Interviewer: The binder is to cover a mixed surface of strands, helices and loops, rich in acidic side chains but also carrying arginines, an exposed tyrosine and a histidine. The target is a DUF4304 domain-containing protein from Acinetobacter, and the binder is a small three-helix protein.
Target sequence: MDKKFISLLLRNQFYPLLKAQGFTKKADVFWQVDGEVIRIVDIQHFKKRHCFQINLGIHLIPLGEYVMGCTGRRLEFEKMRDYDCAWRGSIISGLVNDYDSDWSYTQSEQDAIQMVEFLVSEWDRQSQLFFGKMAQWPEDFIKKATQAIKEPIHPSEMCTLCYVSAAAGDLELVKDLAEVALPSVPERATSLKARLEAFLQDPSLAIPQITQ
Starting binder sequence: MTEEEKQKAELAAKVRAAIPEVGGKQPAARKELKRLLGAIEDPDIPISELERMRLYILVNLLGWDPD

A model of the two together, with the target as the first chain:
């Protein structure tokens, strides 16, 4: 099957589901703003591979523009893609293995219809697993940060949680996160190490500096 | 060789070099690097978008310096 037919199925069967959940299509992405939380759904087609992926993003207005683990300018969120977000996810097809996110165009119309029906049937469960735990600013994100003290996660995400904690006004939590994250920073991640060392010494450096 | 083809070849070399440096503890980042390597061959994806995808993987998933 080709992109044109798959896009017709998605428009008829999947897009209404996103719109009912409060997403609007702007340019090439679906997005919503819920308080300070930005949610992105991007449908990315790979025509040569005859598949598409459903990419998810969560971002926070208090972080501003977010590149390389830094904060900066006010967001133009109508232009955001999923990979501009602080957190990225995907909807799993399971085609090849349990973590495969390629959705095949398939060879026949009947298989494509069944594939899109499966996507629609999986959307609520999988999207809730990603969006539902990061729904309320600041409560859900501070909960992630305090959990990361007890059960450390990748130090890059712990650095993101430093920015989150500072934006929420909890500078002690910034210091705690930096202290816990530093021993697990990979040798190659020299910039991440320097940022976490700076936060440990002066946690106010994690406060987002957003300009207009 | 065009300038775009040269830029894509250089990007592919960087991505290929990064894949073995990702440990088994970071399968999501390795998966994304392999997908990026495949995306480089798509003529419909501009080099600027491929670089944004690479930066996200290196910085946000791995915590590396981008270069």
């Amino acid at each position: 099957m080709d992109k044109k037919f798959i896009s017709l199925l998605l428009r008829n069967q999947f897009y209404p589901l996103l719109k009912a959940q409060g997403f609007t299509k702007k340019a090439d992405v679906f997005w919503q703003v819920d308080g300070e939380v930005i949610r992105i759904v991007d449908i990315q087609h790979f025509k040569k591979r005859h598949c598409f992926q459903i990419n998810l993003g969560i971002h926070l207005i208090p972080l501003g523009e977010y590149v390389m683990g830094c904060t900066g300018r006010r967001l133009e969120f109508e232009k955001m893609r999923d990979y501009d977000c602080a957190w990225r996810g995907s909807i799993i097809s399971g085609l090849v293995n349990d973590y495969d996110s390629d959705w095949s165009y398939t060879q026949s119309e009947q298989d494509a219809i069944q594939m899109v029906e499966f996507l629609v049937s999986e959307w609520d469960r999988q999207s809730q697993l990603f969006f539902g735990k990061m729904a309320q600013w600041p409560e859900d994100f501070i909960k992630k940060a305090t959990q990361a003290i007890k059960e450390p996660i990748h130090p890059s995400e712990m650095c993101t949680l430093c920015y989150v904690s500072a934006a929420a006004g909890d500078l002690e939590l910034v210091k705690d996160l930096a202290e816990v994250a530093l021993p697990s920073v990979p040798e190659r991640a020299t910039s991440l190490k320097a940022r976490l060392e700076a936060f440990l010494q002066d946690p106010s450096l994690a406060i987002p500096q957003i300009t207009q | 060789m065009t300038e775009e083809e040269k830029q894509k070849a250089e990007l592919a070399a960087k991505v290929r070099a990064a894949i073995p440096e990702v440990g088994g503890k970071q399968p999501a980042a390795r998966k994304e690097l392999k997908r990026l390597l495949g995306a480089i061959e798509d003529p419909d994806i501009p080099i600027s978008e491929l670089e944004r995808m690479r930066l996200y993987i290196l910085v946000n998933l791995l915590g590396w310096d981008p270069d």
How does the starting binder sit there, and how firmly is any of this known?

Designer: A structure prediction model produces both the structures and the binding outcomes we discuss; nothing is measured, so real binding remains unknown. In the starting model, binder helix 2 places E32 against target R88. On helix 3, M53 and Y56 pack on target Y83, and V59 on target M68. The loop after helix 1 brings Q26 to target H154, and the C-terminal loop reaches target T190 and S191.

Interviewer: The first mutant has three replacements on binder helix 3: M53→N, Y56→F and L61→F. How does it fare against the starting design?

Designer: It comes out level in the prediction, so the starting design remains the current lead. N53 still packs on target Y83 and adds a hydrogen bond to R88. F56 gives up Y83 but meets D84, C85 and R88, while F61 now packs on R88. The likely reading is an exchange of contacts with no net gain.

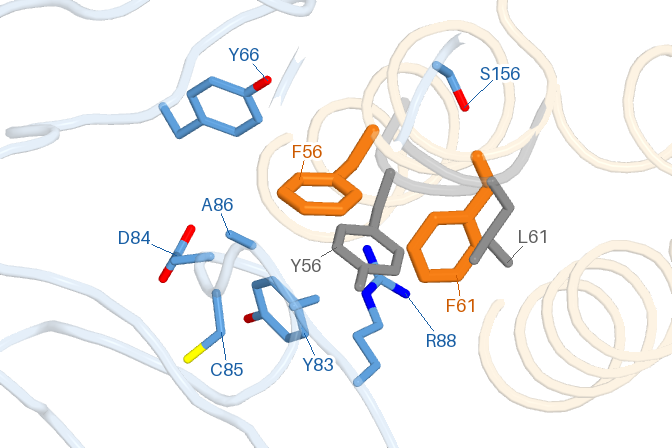
Binder Y56→F and L61→F near target Y83, D84 and R88, with old side chains gray, new ones orange and the target's residues blue. Each close-up shows one of several predicted models, with close polar atoms joined by dashes; some don't hold up in repeat predictions, and the text doesn't count them.

Interviewer: Take Q26→E alone, in the binder loop between helices 1 and 2, where Q26 hydrogen-bonds to and packs on target H154. What does it do?

Designer: It comes out far ahead in the prediction and becomes the current lead. E26 keeps both contacts with H154, so the contact list alone doesn't explain the gain. The probable reason is charge: glutamate is negative, and a histidine can carry positive charge.

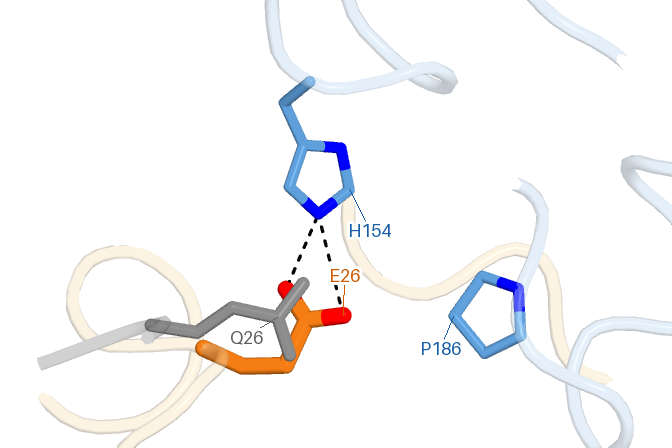
Binder Q26→E beside target H154 and P186.

Interviewer: On that lead, the next mutant combines E32→H on helix 2, L55→E on helix 3 and D65→S in the C-terminal loop. The first of these residues pairs with target R88. Where does it land?

Designer: Behind the current lead in the prediction, so it's dropped. H32 still packs on and hydrogen-bonds to R88, but the salt bridge is gone. E55 has only a slight brush with target M68, and S65 hydrogen-bonds to T190. Losing the negative charge opposite R88 may be part of the cost, though the three replacements can't be separated.

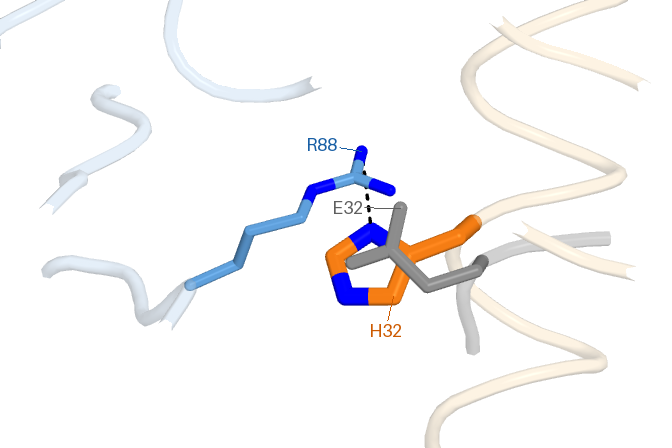
Binder E32→H facing target R88.

Interviewer: L62→I, near the end of helix 3, swaps one greasy side chain for another of equal size. L62 only grazes target A189. Does it matter?

Designer: In the prediction it comes out far behind, and the lead stands. The model no longer settles on a reliable placement, so there are no contacts to explain the drop. Since size and polarity match, the side chain's branching is the likeliest suspect.

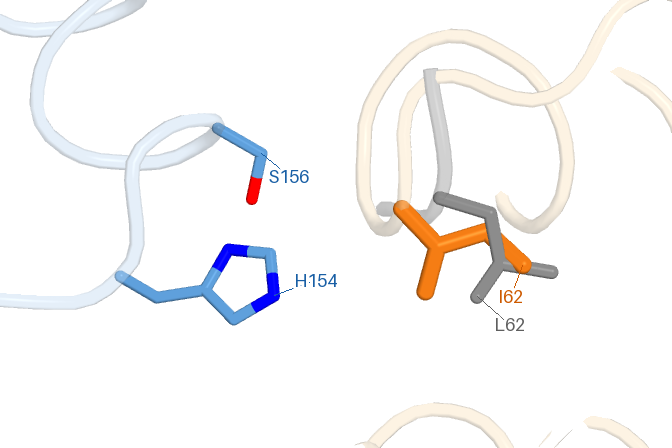
Binder L62→I near target H154 and S156.

Interviewer: What about E21→K on helix 1, I45→V in the loop before helix 3, and L55→D on helix 3? E21 forms a salt bridge with target R188; the other two make only light contacts.

Designer: That mutant comes out behind in the prediction and isn't carried forward. K21 loses the bridge and merely grazes R188, while V45 and D55 make no lasting contact. Binder Y56 does gain packing on target Y83. Two positive charges facing each other at R188 may hurt, but no variant isolates that replacement.

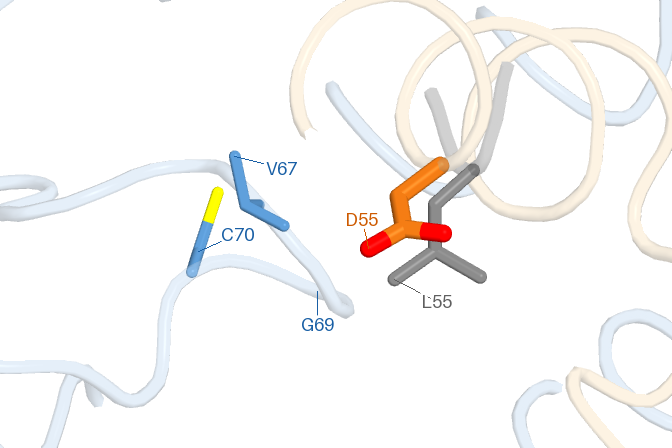
Binder L55→D near target V67, G69 and C70.

Interviewer: Back to the loop: E26→R, alone, reverses the charge beside target H154. The outcome?

Designer: Far behind the current lead in the prediction, so E26 stays. R26 still hydrogen-bonds to and packs on H154, yet the whole binder shifts. Binder R35 loses its salt bridge with target D82 and its hydrogen bond to Q44, gaining packing on Q53 and a bond to S101. A positive side chain probably suits the histidine poorly.

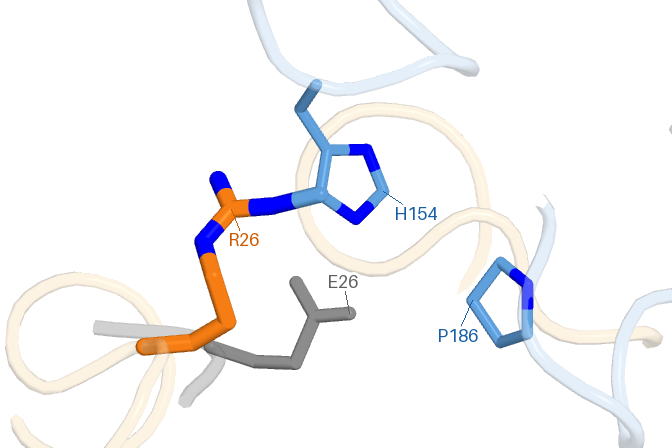
Binder E26→R beside target H154 and P186.

Interviewer: The next mutant joins G38→S on helix 2 with M53→H and V59→H on helix 3. Before the change, G38 lies lightly against target F46 and R49, M53 packs on Y83, and V59 packs on M68. How does the trio do?

Designer: It comes out ahead in the prediction and becomes the current lead. S38 packs on F46 and hydrogen-bonds to R49, and H53 keeps the packing on Y83. H59 holds M68, adds packing on R195 and hydrogen-bonds to S191. The added polar contacts may explain the gain, but credit belongs to the set.

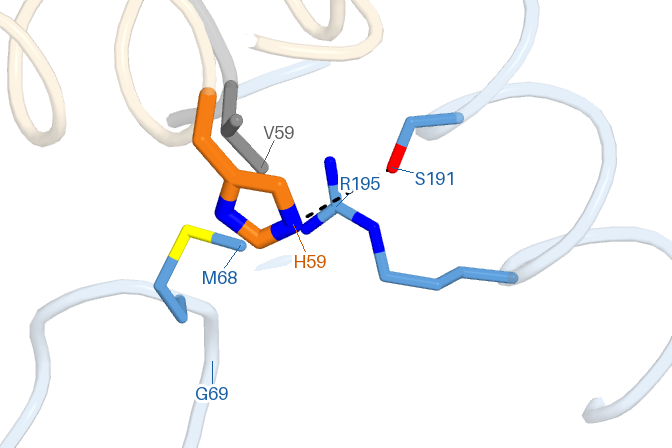
Binder V59→H among target M68, G69, S191 and R195.

Interviewer: Now three more on helix 3: E49→D, L55→E and Y56→N. They start from a salt bridge with target R81, packing on M68, and packing on Y83 and R88, respectively. What happens?

Designer: The mutant comes out ahead in the prediction and takes over as the current lead, even though all three positions lose contact. D49 and N56 touch the target only lightly, and E55 makes no steady contact. The gains are on helix 2: binder R30 pairs with target D98, and K31 with D100. Those opposite-charge pairs may outweigh the losses, but the contacts don't show which replacement brings them about.

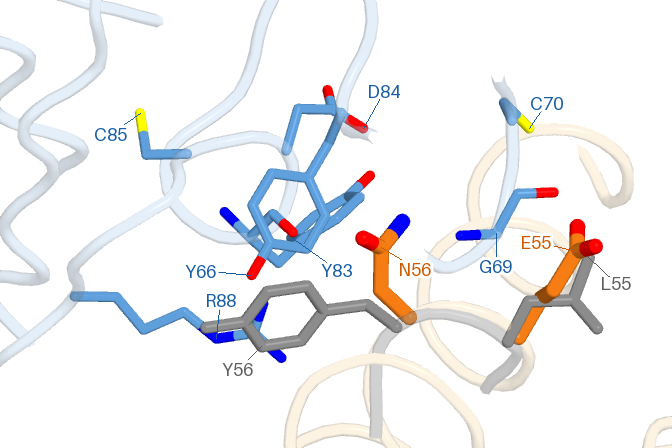
Binder Y56→N and L55→E near target Y83, D84 and R88.

Interviewer: Position 62 again, this time with L62→F on its own. The leucine lightly touches target S156 and A189. Does an aromatic ring fit?

Designer: It comes out behind in the prediction, and L62 is kept. F62 touches H154, S156 and P186, still only lightly. Meanwhile E26 loses its packing on H154, and binder G63 loses its backbone hydrogen bonds with S191 and L192, though D65 gains one to S191. The larger ring probably disturbs the neighboring loop.

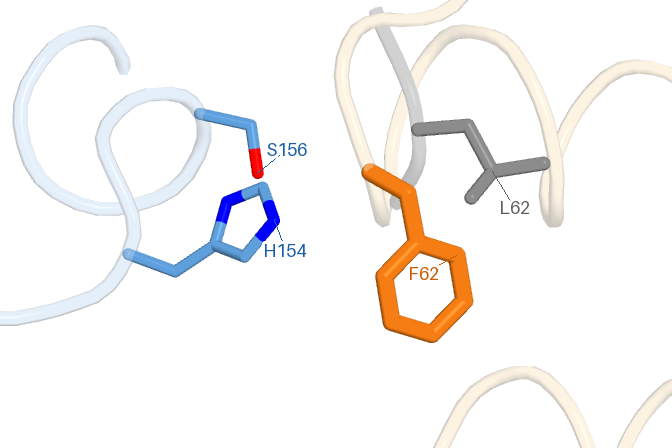
Binder L62→F near target H154 and S156.

Interviewer: And E26→Q with H53→M and N56→H? The first two restore the starting residues, while the third puts a ring where N56 lightly touches target Y83 and R88.

Designer: Behind again in the prediction, so the lead is unchanged. H56 packs on Y83, D84 and R88 and adds hydrogen bonds to R88 and the backbone of C85. Q26 keeps its contacts with H154, and M53 still packs on Y83. G63's backbone bonds disappear, however. Losing the negative charge at 26 is a plausible cause, in line with the earlier single replacement.

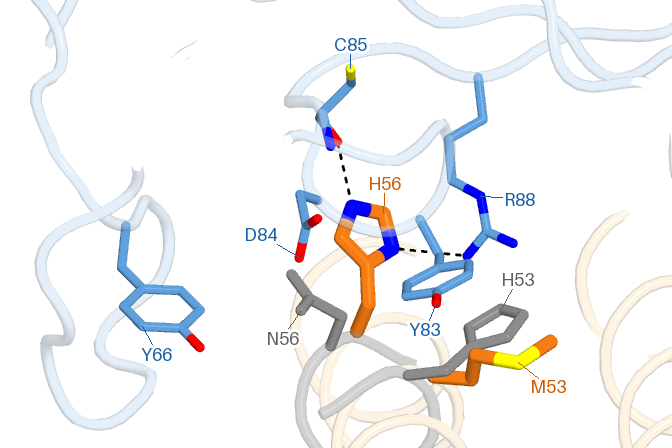
Binder N56→H and H53→M around target Y83, D84, C85 and R88.

Interviewer: The following mutant strips charge from three places: E26→A in the loop, and K31→I and E32→Q on helix 2. They face target H154, the D98 and D100 region, and R88. How does it compare?

Designer: It comes out far behind the current lead in the prediction and is set aside. A26 hardly reaches H154, I31 makes no steady contact, and Q32 loses the salt bridge with R88. Binder R30 also loses its pairing with D98. Uncharged side chains can't replace these salt bridges, which probably matters, although the individual shares are unknown.

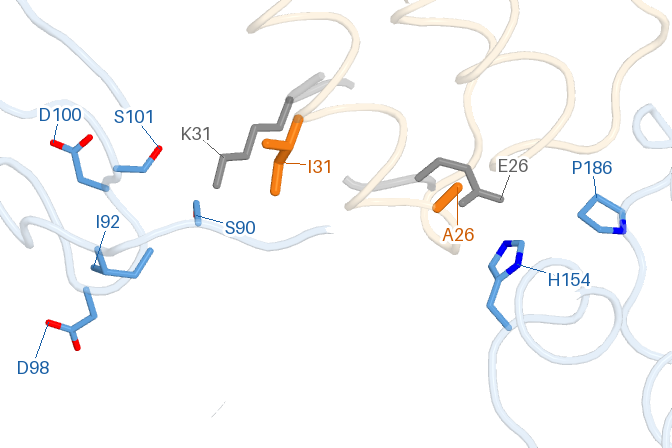
Binder K31→I and E26→A near target D98, D100 and H154.

Interviewer: Then E21→P on helix 1, K34→L on helix 2 and E55→H on helix 3. E21 pairs with target R188, K34 pairs with D98, and E55 is idle. Better or worse?

Designer: Neither: it comes out level in the prediction, and the lead stays as it is. P21 makes no steady contact, and L34 still packs on D98 but without the salt bridge. H55 gains packing on target T71. Perhaps the lost pairs matter little, or something offsets them; the combination can't say which.

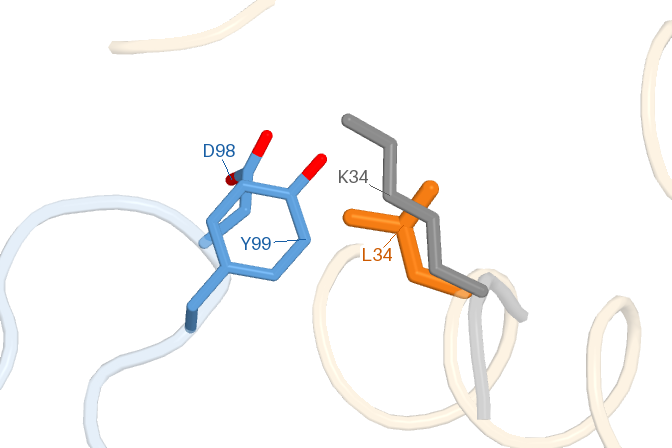
Binder K34→L against target D98 and Y99.

Interviewer: What of E26→N, E32→Q and H53→F, touching target H154, R88 and Y83 in turn?

Designer: Far behind in the prediction, so none is kept. N26 still bonds to and packs on H154, and F53 still packs on Y83. Q32 only brushes R88, and the helix 2 pairs with D98 and D100 fall away. The removal of two negative charges from the binder is a likely factor, but not an isolated one.

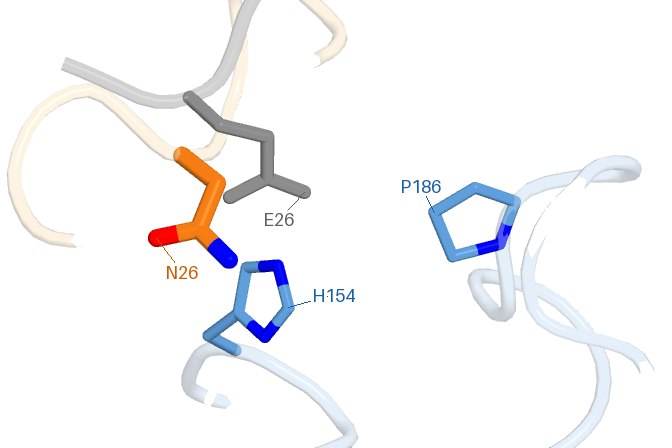
Binder E26→N beside target H154 and P186.

Interviewer: Next, S38→I on helix 2, D49→W on helix 3 and D65→Q in the C-terminal loop. S38 packs on target F46 and R49 and bonds to R49, D49 lightly touches R81 and Y83, and D65 bonds to T190. Your answer?

Designer: This mutant comes out far behind in the prediction, leaving the lead in place. The model gives no dependable placement, so new contacts can't be read. Isoleucine can't replace serine's side-chain hydrogen bond, which may contribute, but the trio hides the cause.

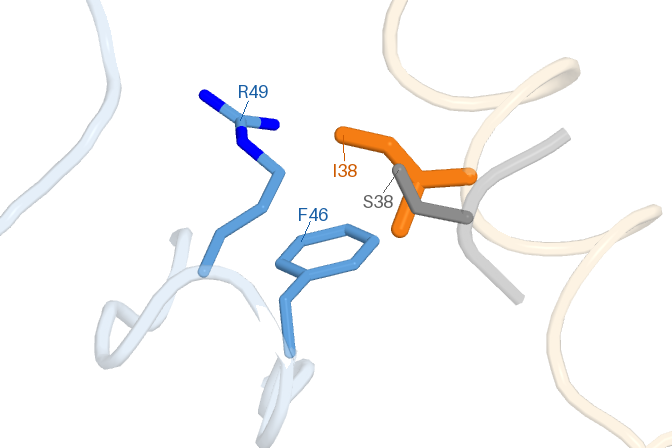
Binder S38→I near target F46 and R49.

Interviewer: On helix 2, K31→D and K34→E reverse two charges near target D98 and D100, and L62→F joins them on helix 3. The effect?

Designer: It falls far behind the current lead in the prediction and is rejected. D31 and E34 make no steady contact, and R30 loses D98 too. L62→F alone also comes out behind, but by less, so the reversed charges probably add to the harm: acids repel acids.

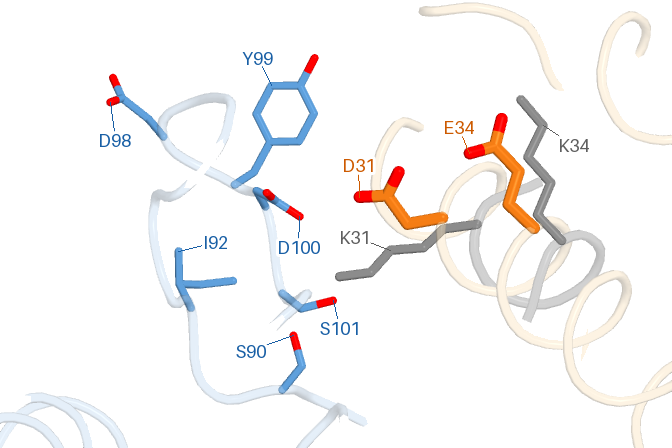
Binder K31→D and K34→E facing target D98 and D100.

Interviewer: And E41→A on helix 2 with H59→P and N60→M on helix 3? E41 packs on target K48, H59 on M68 and G69, and N60 on Y66 and M68, with a hydrogen bond to the backbone of G69.

Designer: Far behind in the prediction; the lead holds. No trustworthy placement emerges, so the contacts can't explain why. Proline commonly disrupts helices, making H59→P a reasonable suspect, though not a proven one.

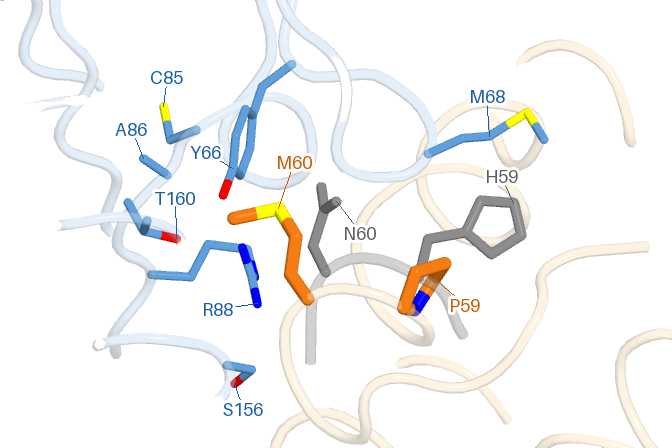
Binder N60→M and H59→P near target Y66, M68 and R88.

Interviewer: Which design stands at the end, then?

Designer: The one carrying Q26→E, G38→S, E49→D, M53→H, L55→E, Y56→N and V59→H. It comes out far ahead of the starting design in the prediction, with a confidently modelled interface.
Final binder sequence: MTEEEKQKAELAAKVRAAIPEVGGKEPAARKELKRLLSAIEDPDIPISDLERHRENILHNLLGWDPD

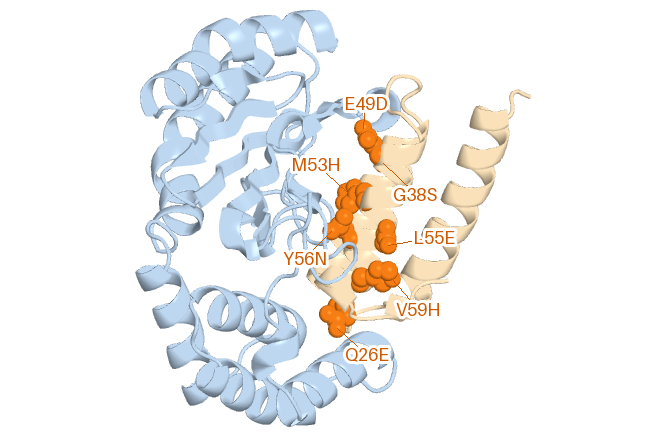
The whole final complex, with the target pale blue, the binder pale orange and the side chains that differ from the start as orange spheres.

Interviewer: What does this target want from a binder?

Designer: The predictions favor a negative side chain at 26, beside target H154. Glutamate beats glutamine and arginine there in single replacements, even though all three make the same kinds of contact. They also favor leucine at 62, where isoleucine and phenylalanine each fall behind alone.

Helix 2 appears to carry much of the interface through charge. Basic R30 and K31 suit target D98 and D100, and R35 pairs with D42 and D82. Acidic E32 suits R88. Avoid acids facing those aspartates, and be wary of uncharged substitutes at 31 and 32, although those were tested only in combinations. K34 looks more forgiving, since leucine appears there in a mutant that comes out level.

Small, polar S38 fits beside F46 and R49, while H59 and N60 serve the M68 and G69 region; their individual value is unproven. At 53, several side chains pack on Y83, so that contact alone doesn't predict success. Position 55 needs no steady contact, and at 56 extra contacts don't guarantee a gain. At 21, the salt bridge with R188 may be dispensable, but a lysine there is a risk.